# Side-chain substitutions in a minibinder against a YqcC-like protein

A phenylalanine set in a loop, directly after a proline, is the landmark of this site on a YqcC-like domain-containing protein from Vibrionales. The rest of the site is a mixture of helices and loops, bearing both nonpolar and charged side chains. All structures and outcomes here were predicted by computer, and none was tested experimentally.

Target sequence: MTAATLFVLLQQLEDELRQSGVWQTAAPAEHALQSTQPFALDTLEPHEWLQWIFLPRMQQMIEQQMTLPSGFLLSPYFEEVWKEREEFAAVMLVLNRIDKVCQ

Starting binder sequence: SRYKRENGRFTPESEEELARAFGRLLKFENEYINPDPLDLTDEEIEEKAKEWARELVEGKIRRQ

Here is the predicted structure of the unmutated complex.
């Protein structure tokens, strides 16, 4: 896995979130971003976690040339929460690609 | 499909596989994403992942 490959996939993830109509211009409340629950499940929608937590942190790690994480899978969670949400099909494809690269 | 259901519920095998995947995802979130990582043992992560998988199966994850 290379940082350049992950960078491109993160840009694609943003593009697909925008095309799915869920990209927000105003940040959630600070308390929502500071949830102590996994994936901020109590305060954020799944797409909000991607936009406001996951994407910025991953981009920060790339910008700071940090060791990139591996061995995680995003798809099991997002496939289940979006199982009846066809509008996220393109986002799911990108998440699957991220999973494969970050094995 | 990766995870199997019977009568709208995950099979025991699929629930276990989900729990393992969630454990890896929780470890990733805690280690790389959380600004204030919790000092969790592998056992504690496994327990949280099982709870999360169960809640997802039962549809109990709710917004506050």
């Amino acid at each position: 896995m290379t940082a350049a490959t992950l960078f491109v996939l993160l840009q694609q993830l943003e593009d697909e979130l925008r095309q799915s109509g869920v990209w927000q211009t105003a940040a959630p409340a600070e308390h929502a971003l500071q949830s102590t629950q996994p994936f901020a499940l109590d305060t954020l929608e799944p797409h909000e976690w991607l936009q406001w937590i996951f994407l910025p942190r991953m981009q920060q790690m790339i910008e700071q040339q940090m060791t990139l994480p591996s061995g995680f899978l995003l798809s099991p969670y997002f496939e289940e929460v979006w199982k009846e949400r066809e509008e996220f099909a393109a986002v799911m494809l990108v998440l699957n690609r991220i999973d494969k690269v970050c094995q | 499909s990766r995870y199997k259901r019977e009568n709208g519920r995950f099979t025991p095998e699929s629930e276990e596989e989900l729990a393992r995947a969630f454990g890896r995802l929780l470890k990733f979130e805690n280690e790389y994403i959380n600004p204030d990582p919790l000092d969790l043992t592998d056992e504690e992560i496994e327990e949280k992942a099982k709870e999360w998988a169960r809640e997802l199966v039962e549809g109990k994850i709710r917004r506050q």

The binder had 64 residues and two helices. Each candidate was made from, and compared with, the best design so far, called the template.

## Phenylalanine 22 to valine

Changing phenylalanine 22 to valine was predicted to be deleterious. In the binder's first helix, Phe22 had rested against the target's Pro76 and Tyr77. With valine, the binder could not be placed reliably, so the loss of support from the ring was only a possible explanation.

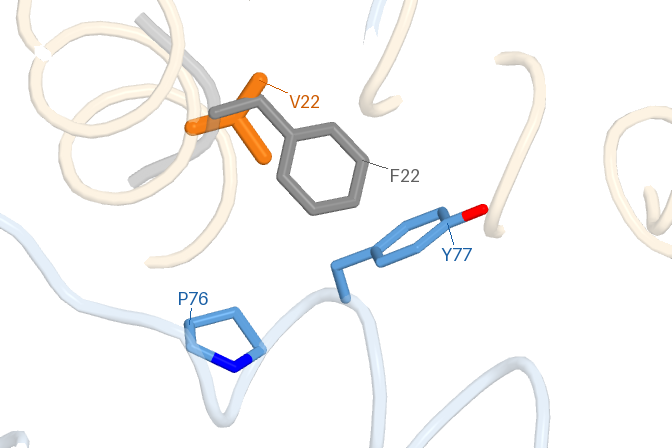
Phenylalanine 22 to valine beside target Pro76 and Tyr77, with the old side chain gray, the new one orange and target residues blue. Only one of the repeated predictions is pictured each time, with dashes for its possible hydrogen bonds; some don't hold up in repeat predictions, and the text doesn't count them.

## Alanine 21 to aspartate

With alanine 21 changed to aspartate, the modelled interaction got stronger, and this candidate became the template. Ala21, in the first helix, had only grazed the target's Pro76, whereas aspartate lay against it. Binder Ser1 gained a hydrogen bond to target Glu80 and binder Ile33 reached target Trp49, while binder Leu25 left target Phe72. Since Asp21 formed no salt bridge, the benefit may have come from fit more than charge.

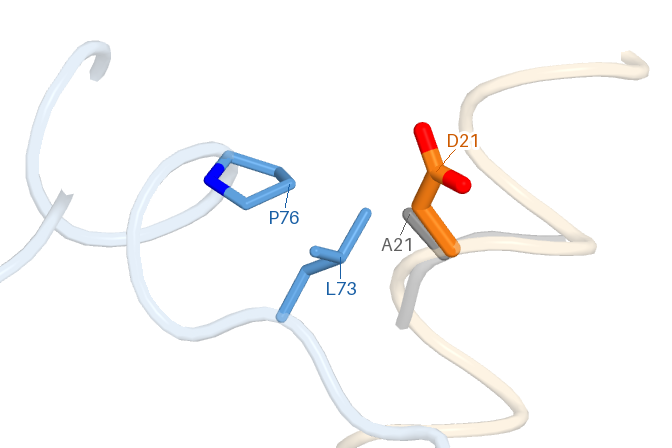
Alanine 21 to aspartate, with target Leu73 and Pro76.

## Tyrosine 3 to methionine and arginine 63 to isoleucine

The candidate combining tyrosine 3 to methionine with arginine 63 to isoleucine scored below the template. In the binder's terminal loops, Tyr3 had touched target Pro76, and Arg63 had formed a salt bridge with target Glu45. Neither replacement held a lasting contact, and binder Ser1 lost its hydrogen bond. The cost could not be assigned to either substitution alone.

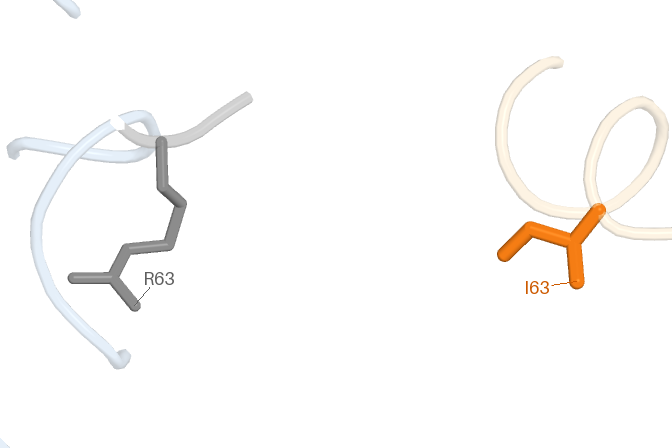
Arginine 63 to isoleucine, with the old binder overlaid on the new pose and no target residue near enough to draw.

## Arginine 5 to phenylalanine

Arginine 5 to phenylalanine was predicted to be neutral and was not kept. The binder's loop arginine had paired with target Glu80, but also sat near the like charge of target Lys83. Phenylalanine found no stable partner, while binder Trp52 gained contact with target Pro38. Removing an attraction and a repulsion together may have left the balance unchanged.

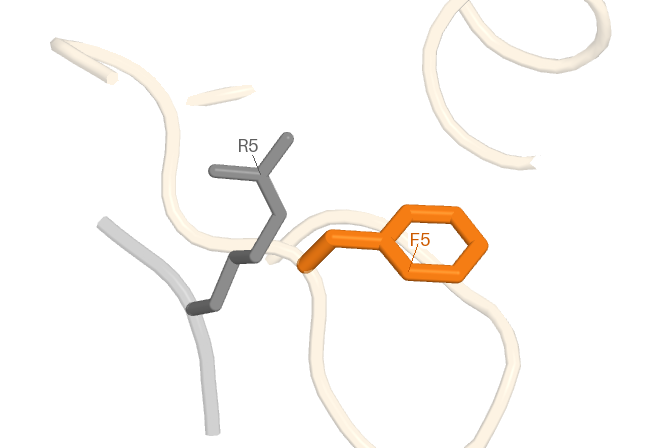
Arginine 5 to phenylalanine, with the old binder overlaid on the new pose and no target residue within drawing range.

## Tyrosine 3 to phenylalanine and leucine 56 to alanine

The modelled interaction got much weaker when tyrosine 3 went to phenylalanine and leucine 56 to alanine. Binder Tyr3 had met target Pro76, and Leu56, in the second helix, had lain against target Tyr77 and Glu80. No trustworthy arrangement of the complex emerged. Shortening leucine removes more packing surface than deleting a hydroxyl, which made Ala56 a plausible but unproven cause.

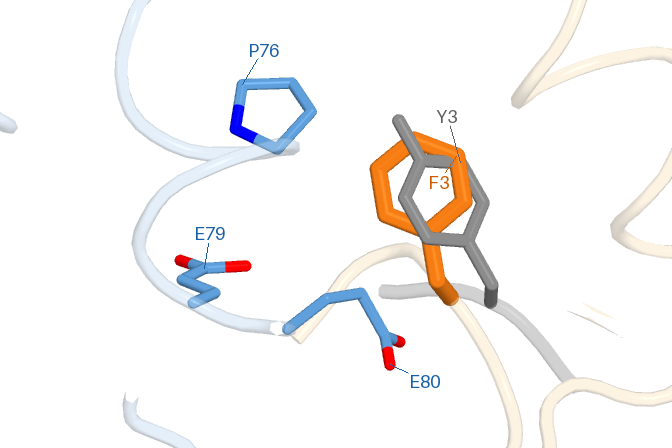
Tyrosine 3 to phenylalanine, overlaid on the template's pose, with target Pro76, Glu79 and Glu80.

## Tyrosine 3 to phenylalanine and arginine 63 to glutamate

Pairing tyrosine 3 to phenylalanine with arginine 63 to glutamate was predicted to be deleterious. Binder Phe3 still met target Pro76, but Glu63 lost the arginine's pairing with target Glu45, whose negative charge may have repelled it. The binder also lost the salt bridge from Arg2 to target Glu79 and the contact of Ile33 with target Trp49.

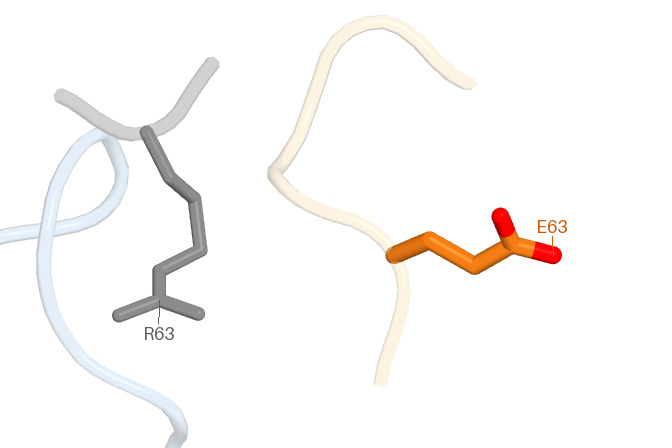
Arginine 63 to glutamate, with the old binder overlaid on the new pose and no target residue close enough to show.

## Aspartate 21 to alanine and glutamate 29 to tryptophan

Returning aspartate 21 to alanine while changing glutamate 29 to tryptophan weakened the modelled interaction. In the first helix, Ala21 still contacted target Pro76. Trp29 spread along the target loop from Thr36 to the landmark Phe39, but lacked the glutamate's hydrogen bond to the Phe39 backbone. Broader contact may have been a poor trade for that bond, although undoing the favorable Asp21 could also explain the result.

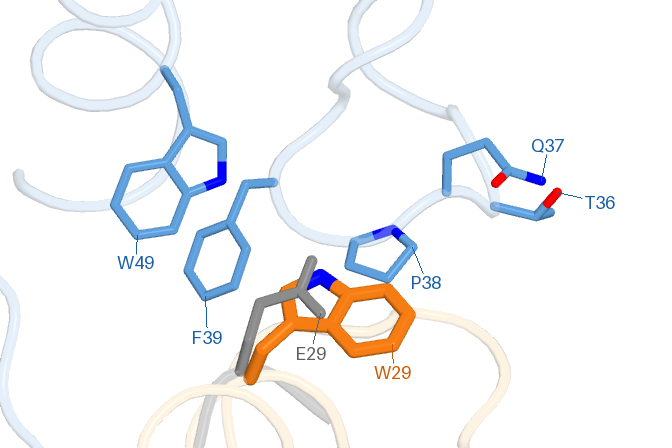
Glutamate 29 to tryptophan, with target Thr36, Gln37, Pro38, Phe39 and Trp49.

## Arginine 63 to glycine

Arginine 63 to glycine scored above the template and was carried forward. The salt bridge to target Glu45 disappeared, and the glycine backbone hydrogen-bonded to target Arg85. Binder Leu56 and Ile61 settled against target Val81 and binder Leu25 regained target Phe72, although binder Ser1, Arg2 and Ile33 lost contacts. Glycine's flexibility may have let the tail lie in a way that isoleucine and glutamate did not allow. The salt bridge itself was evidently dispensable.

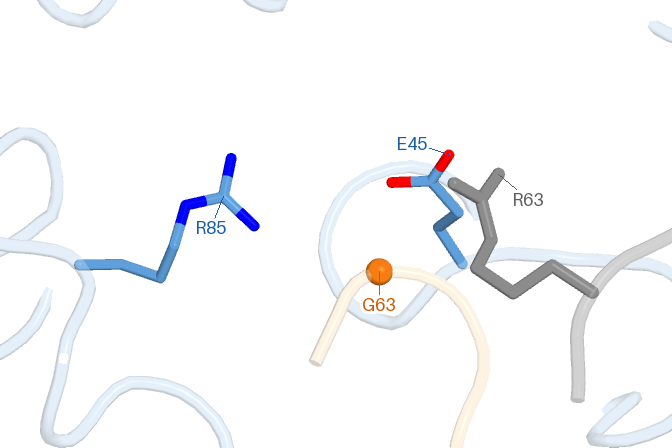
Arginine 63 to glycine, with the old binder overlaid on the new pose, near target Glu45 and Arg85.

## Leucine 26 to isoleucine and tryptophan 52 to isoleucine

Changing leucine 26 to isoleucine and tryptophan 52 to isoleucine made the modelled interaction much stronger, and both entered the template. From the first helix, Ile26 kept the leucine's contact with target Pro38 and added Phe39. From the second, Ile52 retained target Leu41 and Tyr77 but exchanged Phe39 for Pro38.

Binder Glu29 also reached target Pro38, and binder Ser1 and Tyr3 engaged target Glu80, while Leu25 again left target Phe72. Compact, branched side chains may have fitted around the target loop better than a pair containing a bulky indole, but neither substitution was tested alone.

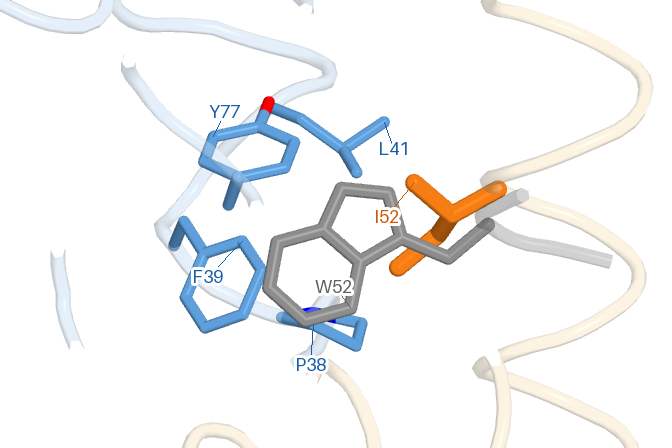
Tryptophan 52 to isoleucine, with target Pro38, Phe39, Leu41 and Tyr77.

## Phenylalanine 22 to leucine and leucine 38 to phenylalanine

Together, phenylalanine 22 to leucine and leucine 38 to phenylalanine scored below the template. Binder Leu22 kept target Tyr77 but lost Pro76, while binder loop position 38 only brushed target Thr36 with either side chain. Among other shifts, binder Ile52 left target Tyr77. Altered packing around that tyrosine may have contributed.

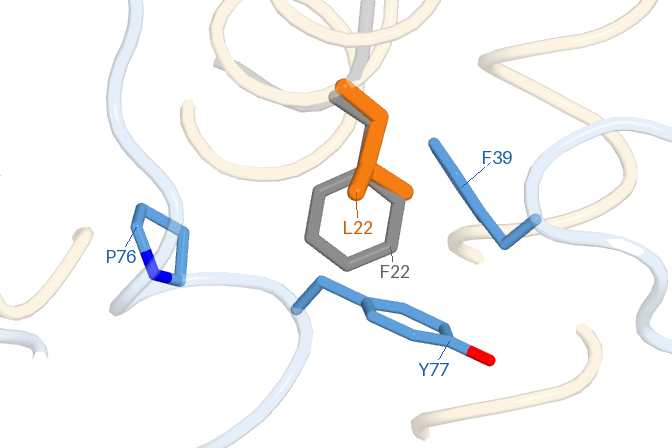
Phenylalanine 22 to leucine, with target Phe39, Pro76 and Tyr77.

## Tyrosine 3 to histidine and isoleucine 52 to asparagine

Tyrosine 3 to histidine with isoleucine 52 to asparagine was predicted to be strongly deleterious. Binder His3 gave up the tyrosine's contacts with target Pro76 and Glu80. Asn52 kept target Pro38 but lost Leu41 and Tyr77, and binder Ile26 slipped off target Phe39. A polar amide probably suited this nonpolar patch poorly, though the histidine may have shared the cost.

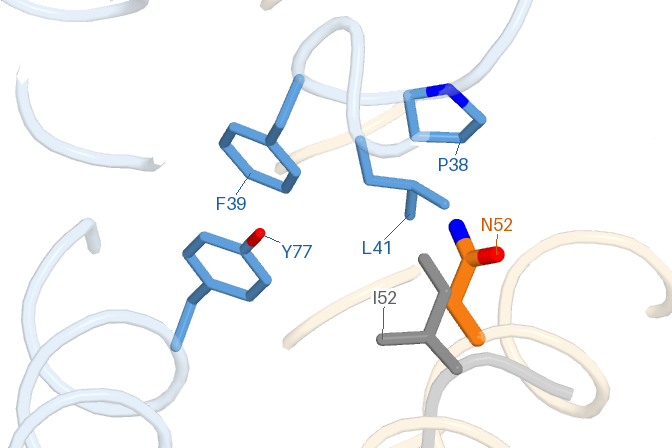
Isoleucine 52 to asparagine, with target Pro38, Phe39, Leu41 and Tyr77.

## Phenylalanine 10 to leucine

The modelled interaction got weaker on changing phenylalanine 10 to leucine. This binder loop position only skimmed target Glu80 before and after, so its own contacts did not explain the result. Binder Ser1 and Tyr3 both lost Glu80, which hinted at an indirect effect on the loop.

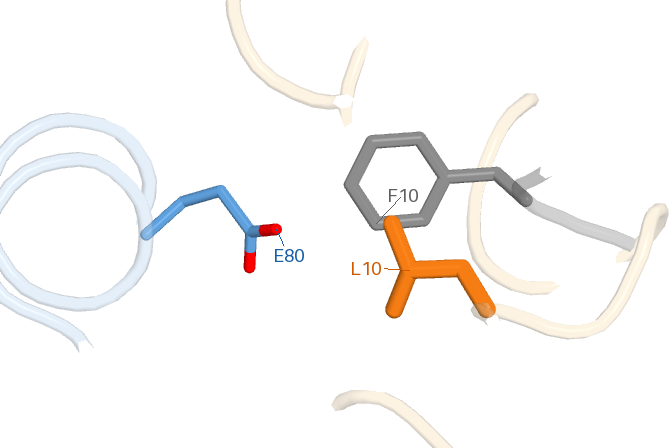
Phenylalanine 10 to leucine, with the old binder overlaid on the new pose, near target Glu80.

## Phenylalanine 28 to tryptophan and glutamine 64 to tyrosine

A candidate carrying phenylalanine 28 to tryptophan and glutamine 64 to tyrosine scored far below the template. In the first helix, either ring at position 28 met target Phe54, Met58, Pro69 and Phe72. At the binder's end, Tyr64 traded target Val81 for Arg85 and a backbone hydrogen bond to Glu45, while binder Arg62 lost target Asp42 and Thr43. Crowding by the indole, displacement of the tail, or both could have been responsible.

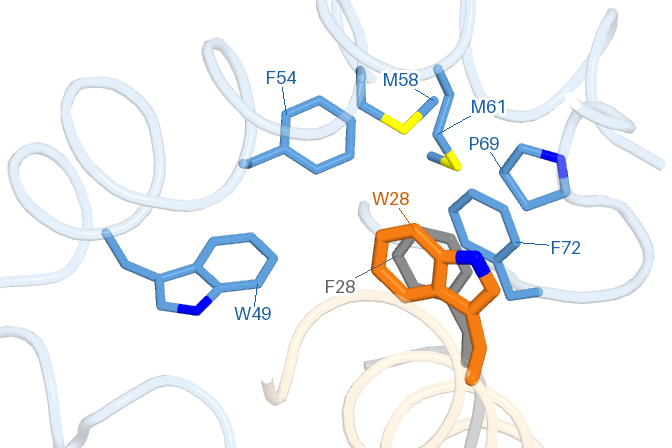
Phenylalanine 28 to tryptophan, with target Trp49, Phe54, Met58, Met61, Pro69 and Phe72.

## Phenylalanine 22 to valine in the current template

This time, phenylalanine 22 to valine scored level with the template, which stayed unchanged. Valine left target Pro76 and Tyr77 for Phe39, while binder Leu18 picked up Pro76 and binder Leu56 picked up Tyr77. These leucines may have compensated for the missing ring. The same substitution thus had different predicted effects in different backgrounds.

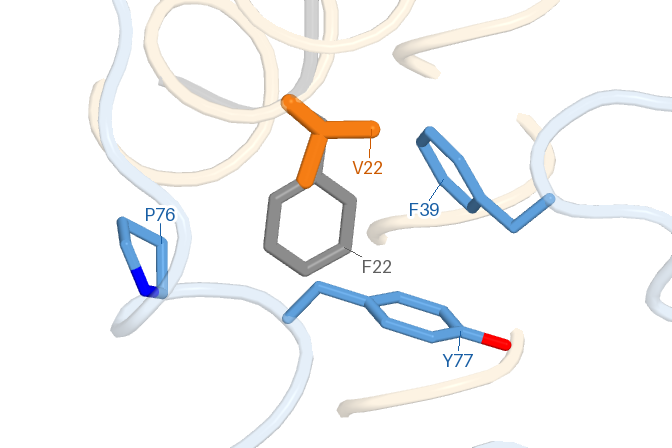
Phenylalanine 22 to valine, with target Phe39, Pro76 and Tyr77.

## Glutamine 64 to tryptophan

Glutamine 64 to tryptophan was predicted to be deleterious. The binder's last residue moved from target Val81 to Glu45 and Arg85. Binder Ile61 also left Val81, and Arg62 lost its hydrogen bond to the target's Asp42 backbone and its contact with Thr43. As with tyrosine, a large ring here seemed to gain contacts at its neighbors' expense.

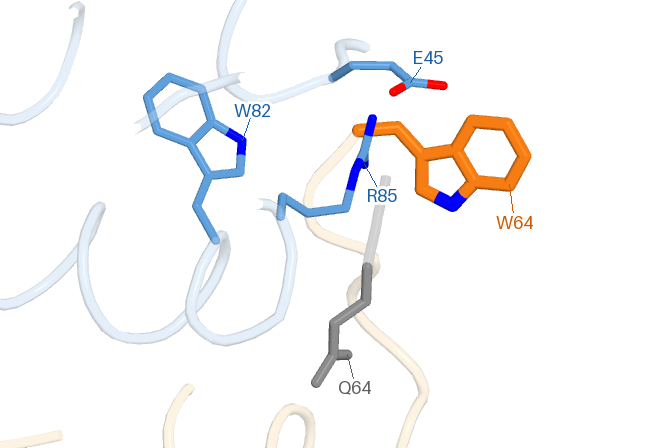
Glutamine 64 to tryptophan, with the old binder overlaid on the new pose, near target Glu45, Trp82 and Arg85.

## Leucine 25 to tyrosine and arginine 62 to lysine

Leucine 25 to tyrosine plus arginine 62 to lysine gave a weaker modelled interaction. In the first helix, Tyr25 kept target Phe39 and Leu74 and added Trp49. In the tail, Arg62 had hydrogen-bonded to the target's Asp42 backbone and lain along Thr43, Leu44 and Glu45. Lysine bonded to the Thr43 backbone and rested only against Glu45. Either this reduced packing or a hydroxyl in nonpolar surroundings may have been costly.

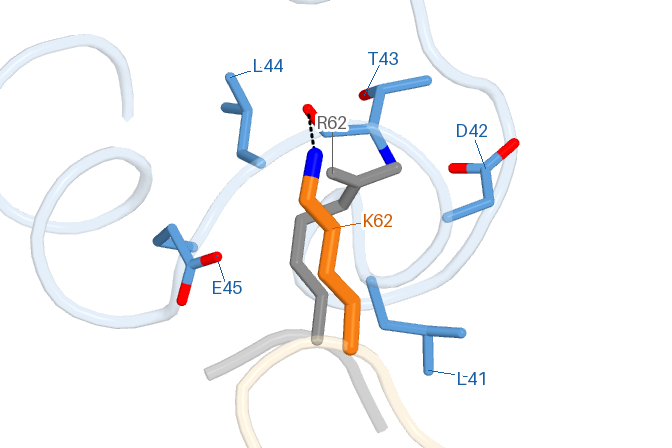
Arginine 62 to lysine, with the target loop from Leu41 to Glu45.

## The best design and what the target favored

The best design was the candidate that added leucine 26 to isoleucine and tryptophan 52 to isoleucine to the earlier alanine 21 to aspartate and arginine 63 to glycine. It scored far above the start, with a confidently predicted interface.

Final binder sequence: SRYKRENGRFTPESEEELARDFGRLIKFENEYINPDPLDLTDEEIEEKAKEIARELVEGKIRGQ

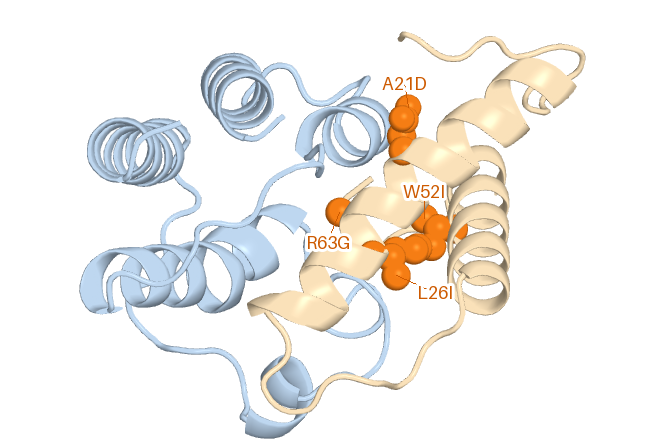
The final complex, with the target pale blue, the binder pale orange and side chains differing from the start as orange spheres.

The predictions favored medium-sized nonpolar side chains around the target's Pro38 and Phe39, supplied by binder Leu25, Ile26 and Ile52, with Glu29 hydrogen-bonding to the target's Phe39 backbone and Trp49. Binder Phe28 occupied the nonpolar patch around target Phe54. Binder Tyr3, Asp21 and Phe22 covered target Pro76, though the final template tolerated valine at 22, and Leu56 lay against target Glu80 and Val81. In the tail, the preference was for arginine at 62, flexible glycine at 63 and glutamine at 64.

The predictions argued against large rings at binder position 64 and leucine at 10. With less certainty, because they came in pairs, they also disfavored asparagine at 52, alanine at 56, larger aromatics at 25, 28 and 29, and replacing Tyr3. Overall, close fit and backbone hydrogen bonds appeared to matter more than added bulk or any single salt bridge tested.